The target is acylphosphatase from Bacillaceae: MECWLMKVYGRVQGVGFRYFTQTEALTLNINGWAKNEDDGTVTVYAIGTASSLEAFLTKVETGPPFAKVKKVTVNKQEEWTNPSTFQIR

The starting binder is a nanobody, numbered sequentially along its chain: EVQLVESGGGLVQAGESLRLSCAASGSTFSNAQMGWYRQPPGKQREGVAAIISEPLQFYAESVKGRFAISKANAKNTVYLQMNSLRPEDTAVYYCKVQIGRREYWGQGTQVTVSS

Modelled complex:
């Protein structure tokens, strides 16, 4: 089990990004949350197996149909708490 | 080679309905994003509706409640049901299929809504 903190850049707010991310996370058994930030980015906090997180990253890099994802940064977390689901914040 | 065949466009009066179809061939589409974009006269192309799966449907605000997208996986076909059409819906409608990083576009079908 690992925890990745991702920051998503591009045209990624107002396009259903967090809903897309939540739905894909549930399919892949990823817990965490997604949040719109004031700077126009989306923050994604994700907990799962390494293989599930790699698959999830591919989905996040693609984004929903009307998004334009320019970049995703990933920072692996040393300490983390496991929420019981994937929330939209 | 991915091929997209669009159909269902035409000339209708305001308030009427049309159903667009886009059949895709040449690849497996179980994970494809499929959808419709339109280009109104003199404007940039804009997203209309898209579907990844039944719970993952996306609509432009201007068409919510009037348009419905659906996908027939067995036929690799995406449909756009357009109800309560308005003159501002007049545009060339394009089918788009996205598989990973690759985008495929149809040739477009004209929808004209007269008052």
């Amino acid at each position: 089990m690992e925890c990745w903190l991702m920051k998503v850049y591009g045209r990624v707010q107002g396009v259903g990004f967090r809903y897309f991310t939540q739905t894909e996370a549930l399919t892949l058994n990823i817990n965490g949350w997604a949040k719109n930030e004031d700077d126009g980015t989306v923050t994604v906090y994700a907990i799962g197996t390494a293989s599930s997180l790699e698959a999830f990253l591919t989905k996040v890099e693609t984004g929903p149909p009307f998004a334009k994802v320019k970049k995703v940064t990933v920072n692996k977390q040393e300490e983390w708490t496991n929420p019981s689901t994937f929330q939209i914040r | 080679e991915v091929q997209l065949v669009e159909s269902g466009g035409g000339l209708v009066q305001a308030g009427e309905s049309l159903r667009l179809s886009c059949a895709a061939s040449g690849s497996t589409f179980s994970n494809a994003q499929m959808g419709w974009y339109r280009q109104p006269p003199g404007k940039q192309r804009e997203g209309v509706a898209a579907i990844i799966s039944e719970p993952l449907q996306f609509y432009a605000e201007s068409v919510k409640g009037r348009f419905a997208i659906s996908k027939a996986n067995a036929k690799n076909t995406v449909y756009l049901q357009m109800n309560s059409l308005r003159p501002e819906d007049t545009a060339v409608y394009y089918c788009k299929v996205q598989i990973g990083r690759r985008e495929y576009w149809g040739q477009g079908t004209q929808v004209t809504v007269s008052s």

All structures and binding effects here are model predictions, not experimental findings.

How would you describe the impact on binding of Y to L at position 59 of the binder?

Prediction: Negligible, most likely. This CDR2 residue only grazes the target's F66, as either tyrosine or leucine, so the ring seems to contribute little. The starting design remains the baseline, the best design so far.

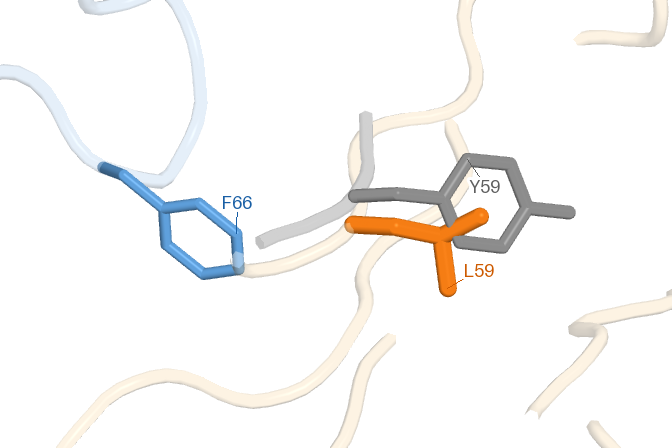
Y to L at position 59 beside target F66, with the old side chain gray, the new one orange and target residues blue. Here and below, any dashes link polar atoms that lie close in one sampled model; some don't hold up in repeat predictions, and the text doesn't count them.

Real talk, is combining N to Y at position 31, L to Y at 56 and F to Y at 58 bad news for binding?

Prediction: Yes, binding suffers badly, and the variant cannot be placed reliably. In the baseline, CDR1's N31 just brushes target K59, while in CDR2, L56 rests against target Y19, F20 and T23, and F58 against G16, P64, P65 and F66. Extra bulk and hydroxyl groups may not suit this largely nonpolar patch.

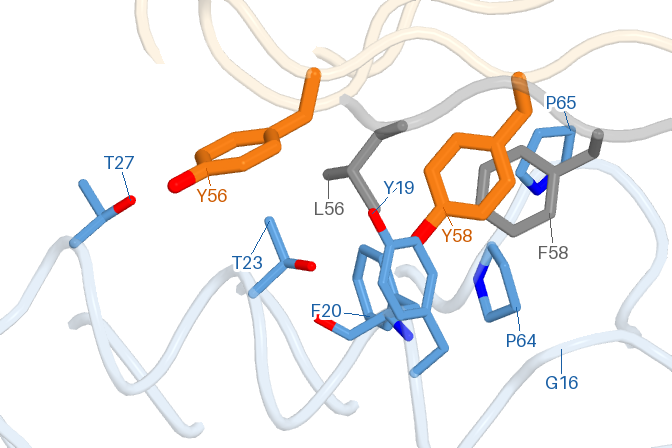
F to Y at position 58 and L to Y at 56, near target Y19, F20 and P65.

Are I to L at position 52, F to R at 58 and Y to W at 59 together neutral for binding?

Prediction: No, they are highly detrimental, leaving no dependable pose. CDR2's I52 normally lies against target F20 and P65. Putting charged arginine in place of the well-surrounded F58 ring is a plausible culprit, though the mutations cannot be separated.

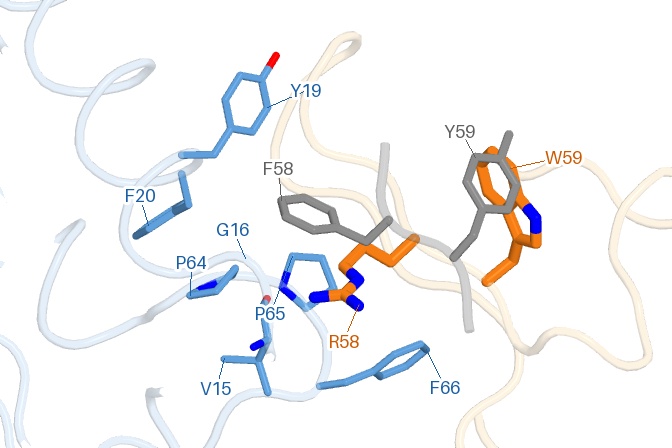
F to R at position 58 and Y to W at 59, near target G16, P65 and F66.

I hope you don't mind my asking, but do Q to K at position 98 and R to K at 101 reduce the binder's hold?

Prediction: No, the hold becomes firmer, and this variant is the new baseline. In CDR3, residue 98 skims target T62 before and after, and residue 101 has no lasting contact either way. The contacts do not explain the gain.

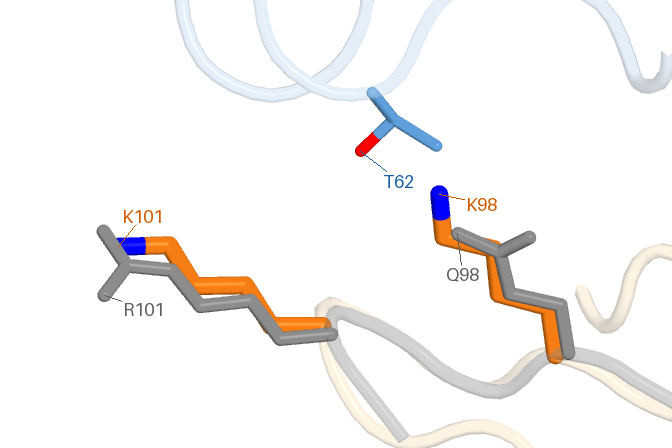
Q to K at position 98 and R to K at 101, with target T62.

How would you describe the impact of Q to D at position 33, I to W at 52 and P to I at 55?

Prediction: Strongly negative, most likely, with no trustworthy pose. In the baseline, CDR1's Q33 hydrogen-bonds to the target's G63 backbone and leans on P65, and the backbone of CDR2's P55 bonds to target Y19. Aspartate is shorter and cannot donate glutamine's hydrogen bond, while tryptophan may crowd the space at 52.

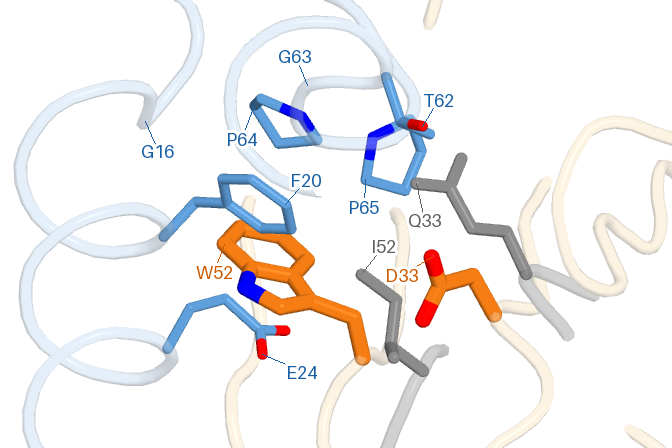
I to W at position 52 and Q to D at 33, near target F20, G63 and P65.

Real talk, is L to P at position 56 bad news?

Prediction: Yes, binding suffers. Proline keeps leucine's contacts with target Y19 and T23 but no longer reaches F20, and the binder's P55 loses its backbone hydrogen bond to Y19. A shorter, stiffer residue probably both covers less of the target helix and shifts the loop.

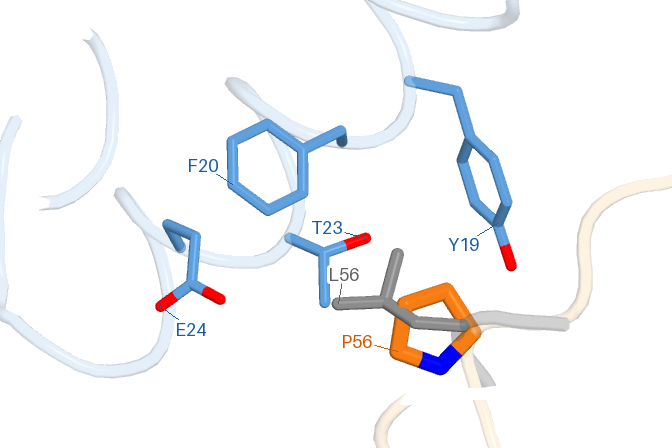
L to P at position 56, beside target Y19, F20 and T23.

Are I to F at position 52, L to H at 56 and Y to I at 59 neutral for binding?

Prediction: No, they are detrimental. F52 adds target Y19 and T23 to its contacts, H56 hydrogen-bonds to Y19 but leaves F20, and I59 drifts from F66. The binder's K96 and K98 gain bonds to the target backbone, while P55 loses its bond to Y19. More contacts need not mean a better fit.

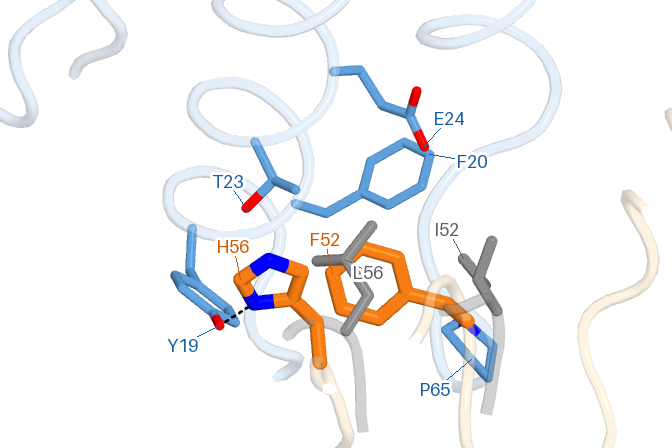
I to F at position 52 and L to H at 56, near target Y19, F20 and T23.

If I may ask, do L to I at position 56 and F to G at 58 weaken the hold?

Prediction: Yes, the hold is greatly reduced, and the binder's placement becomes uncertain. Glycine removes the whole ring that sat among target G16, F20 and P64 to F66, probably leaving a gap. Isoleucine's different branching may also matter.

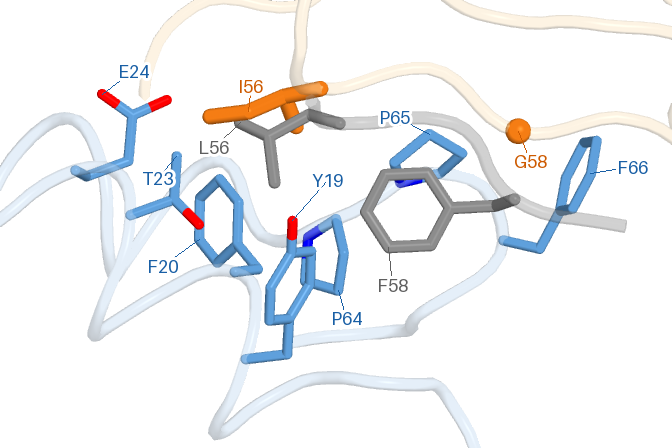
L to I at position 56 and F to G at 58, near target F20, P65 and F66.

What is the impact of Q to R at position 33, P to D at 55 and G to R at 100?

Prediction: Negative, most likely. R33 keeps the bond to target G63 but gives up the contact with P65, which may be the cost. D55 preserves the backbone bond to target Y19, and the binder's F58 now touches Y19 too. In CDR3, R100 finds no regular partner where glycine grazed target T62.

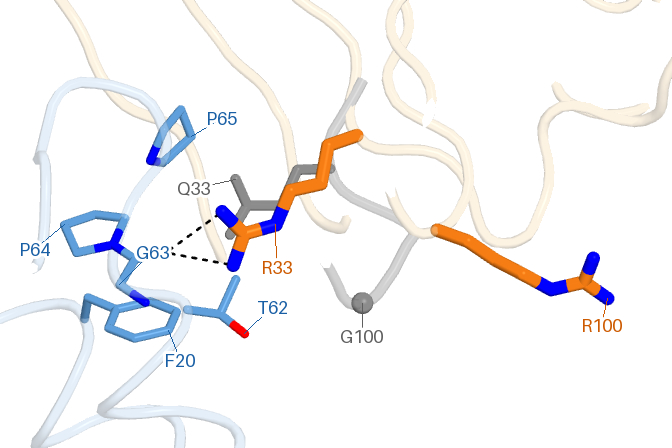
Q to R at position 33 and G to R at 100, near target T62, G63 and P65.

Real talk, are I to T at position 52, F to M at 58 and G to N at 100 bad news?

Prediction: Yes, binding suffers. T52 and M58 both lose target F20, and M58 also loses F66. The binder's P55 and L56 loosen from the target helix, and its E54 nears the like-charged target E24. New hydrogen bonds from binder N100 and K98 to target T62, and a salt bridge from binder E103 to target K68, apparently cannot compensate.

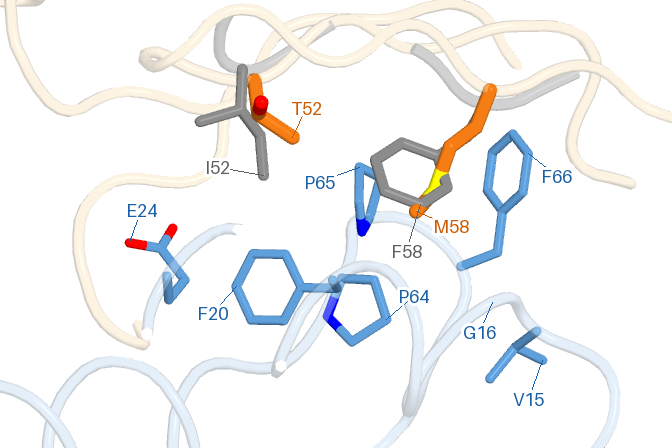
F to M at position 58 and I to T at 52, near target F20, P65 and F66.

Is pairing Q to F at position 33 with L to R at 56 neutral for binding?

Prediction: No, it is severely detrimental, and no convincing pose emerges. Phenylalanine's side chain cannot hydrogen-bond to target G63, and arginine brings charge to where leucine met target Y19 and F20. Either could be responsible.

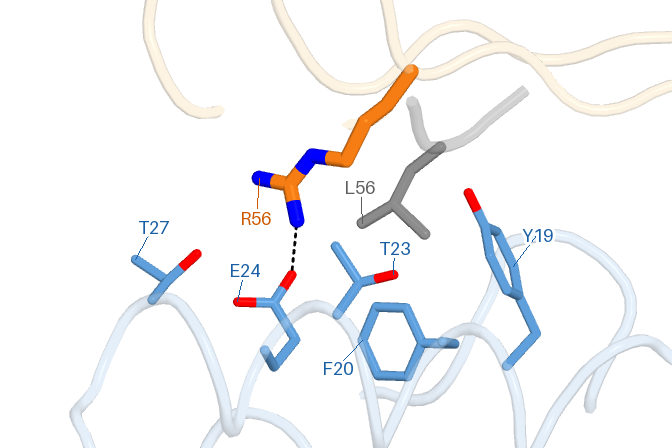
L to R at position 56, near target Y19, F20 and T23.

I hope you don't mind my asking, but does G to Y at position 100 reduce the hold?

Prediction: No, the hold becomes firmer. Where glycine only brushed target T62, tyrosine lies against target T58 and hydrogen-bonds to E61. A ring with a polar tip seems well suited to this partly polar helix. The binder's N31 also gains a bond to target K59, and its K98 to the T62 backbone. This becomes the baseline.

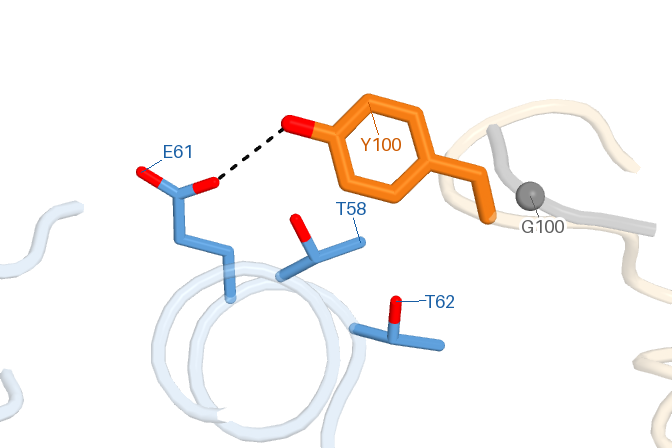
G to Y at position 100, beside target T58, E61 and T62.

How would you describe the impact of Q to S at position 33, A to Y at 50 and Y to H at 100?

Prediction: Very negative, most likely, with no reliable pose. CDR2's small A50 sits directly against target P65 and F66, so tyrosine may not fit. Serine and histidine are also shorter than the residues that reached target G63 and E61.

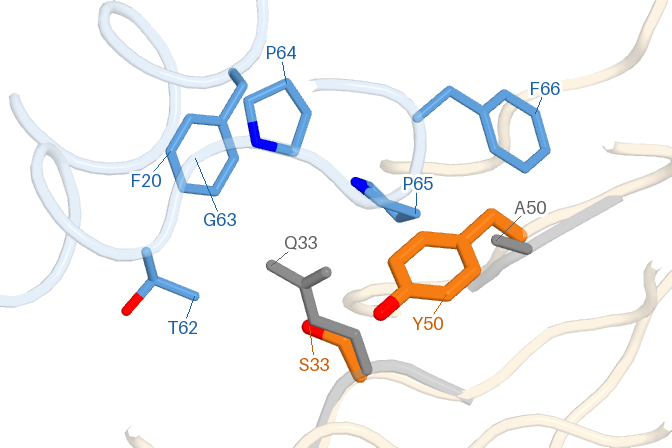
Q to S at position 33 and A to Y at 50, overlaid on the earlier design's pose near target G63, P65 and F66.

Real talk, are I to V at position 52, P to S at 55 and Q to I at 57 bad news?

Prediction: No, good news: binding rises, and all three mutations carry forward. The contacts offer little explanation. V52 keeps target P65 but loses F20, S55 merely grazes Y19 where proline bonded to it and touched T23, and CDR2's residue 57 stays out of contact. Binder K98 settles against target T62, while N31 loses its bond to target K59.

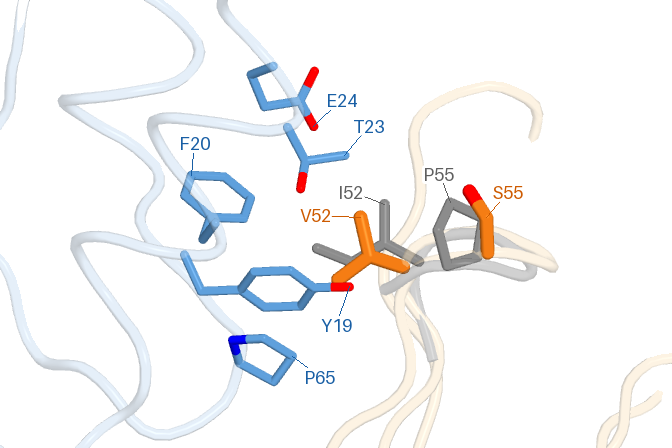
I to V at position 52 and P to S at 55, near target Y19, F20 and P65.

Is Q to Y at position 33 a neutral change as far as binding goes?

Prediction: No, it is highly detrimental. Tyrosine retains both the bond to target G63 and the P65 contact, and adds F20, T62 and P64, while binder K98 no longer nestles against T62. The contacts alone do not explain so large a drop, but the ring may crowd a site that suits glutamine.

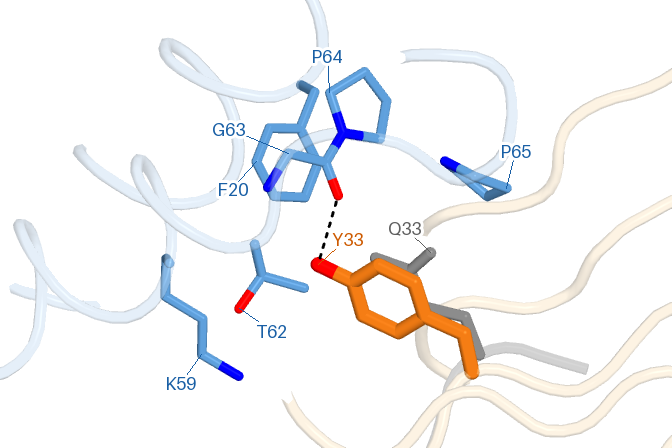
Q to Y at position 33, among target F20, T62, G63, P64 and P65.

May I ask whether T to D at position 28, N to D at 31 and A to G at 50 reduce the hold?

Prediction: No, the hold becomes firmer, making this the baseline. Neither CDR1 aspartate has a persistent contact, and glycine touches target P65 and F66 more lightly than alanine did. Binder K98 gains a bond to the target's P64 backbone, and Y100 and K101 press against target E61. Removing a methyl group may let the binder settle closer, though no mutation can be credited alone.

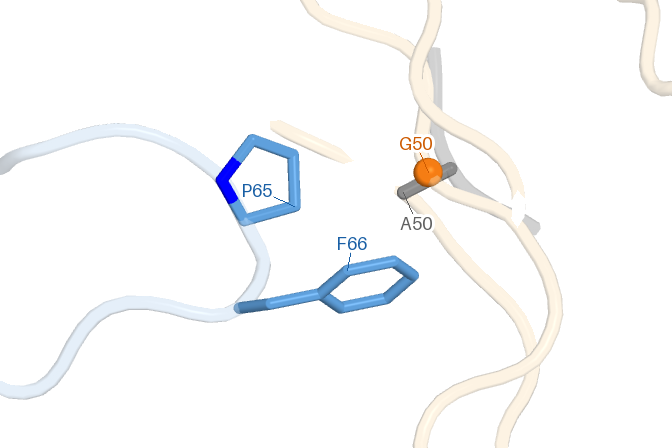
A to G at position 50, beside target P65 and F66.

How would you describe the impact of G to A at position 50, V to I at 52 and Y to L at 100?

Prediction: Strongly negative, most likely. A50 regains fuller contact with target P65 and F66, and I52 touches F20 and P65, as valine now does in the baseline. Leucine, lacking a hydroxyl, loses the bond to target E61 and only skims T58 and T62. Binder K98 loses its bonds to target P64 and A67, and E103 its baseline salt bridge to K68, suggesting that CDR3 loses much of its grip.

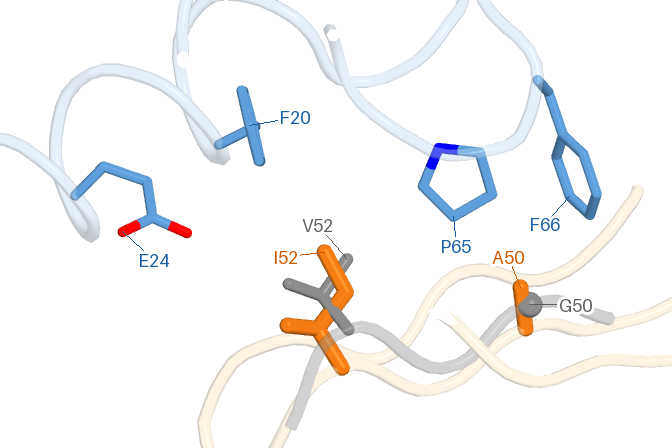
V to I at position 52 and G to A at 50, near target F20, P65 and F66.

Real talk, is F to I at position 58 bad news?

Prediction: Yes, binding suffers greatly. The baseline's phenylalanine spans target G16, Y19, F20, P64 and P65, whereas isoleucine reaches only F66. Being hydrophobic is apparently not enough: this site seems to need a broad, flat ring.

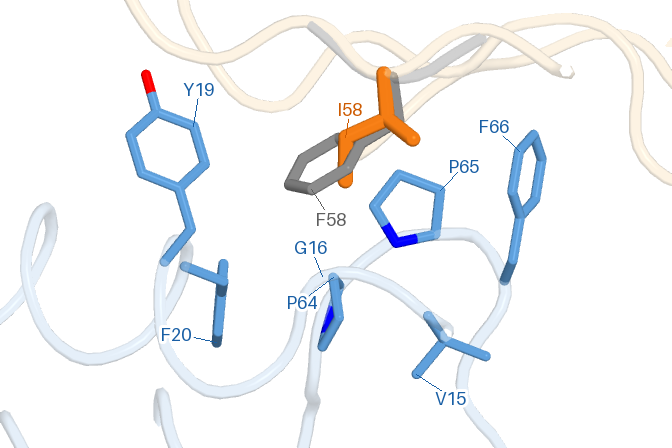
F to I at position 58, near target G16, Y19, F20, P65 and F66.

Are Q to D at position 33, G to V at 50 and Y to F at 59 neutral for binding?

Prediction: No, they are highly detrimental, and the pose is left in doubt. Aspartate probably forfeits the bond to target G63, and valine may crowd P65 and F66. Position 59, which tolerated leucine, is a less likely cause.

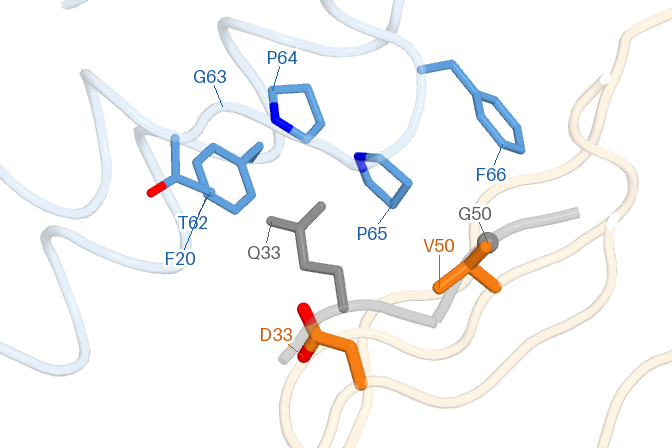
Q to D at position 33 and G to V at 50, near target G63, P65 and F66.

The best design overall is the variant that introduced D28, D31 and G50, with a confidently modelled interface and far better predicted binding than the start: EVQLVESGGGLVQAGESLRLSCAASGSDFSDAQMGWYRQPPGKQREGVAGIVSESLIFYAESVKGRFAISKANAKNTVYLQMNSLRPEDTAVYYCKVKIYKREYWGQGTQVTVSS

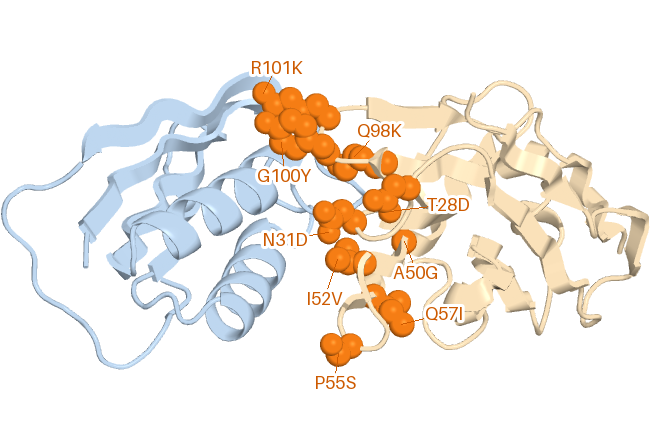
The final complex, with the target pale blue, the binder pale orange and side chains that differ from the start as orange spheres.

What does this target want from a binder?

The predictions favor nonpolar cover for the target's Y19, F20 and P65: phenylalanine at binder position 58, leucine at 56 and a compact valine or isoleucine at 52, with glycine or alanine at 50. They also favor hydrogen bonds to the target's T62 to A67 backbone, supplied by the binder's Q33, K98 and framework Y37, which was never varied and also touches F66. In CDR3, tyrosine at 100 suits target T58 and E61, with K101 also meeting E61 and E103 pairing with target K68.

The predictions argue against replacing the ring at 58, putting proline at 56 or putting tyrosine at 33. Bulk at 50 or 52 and positive charge at 56 or 58 also look unfavorable, though these appear only alongside other mutations.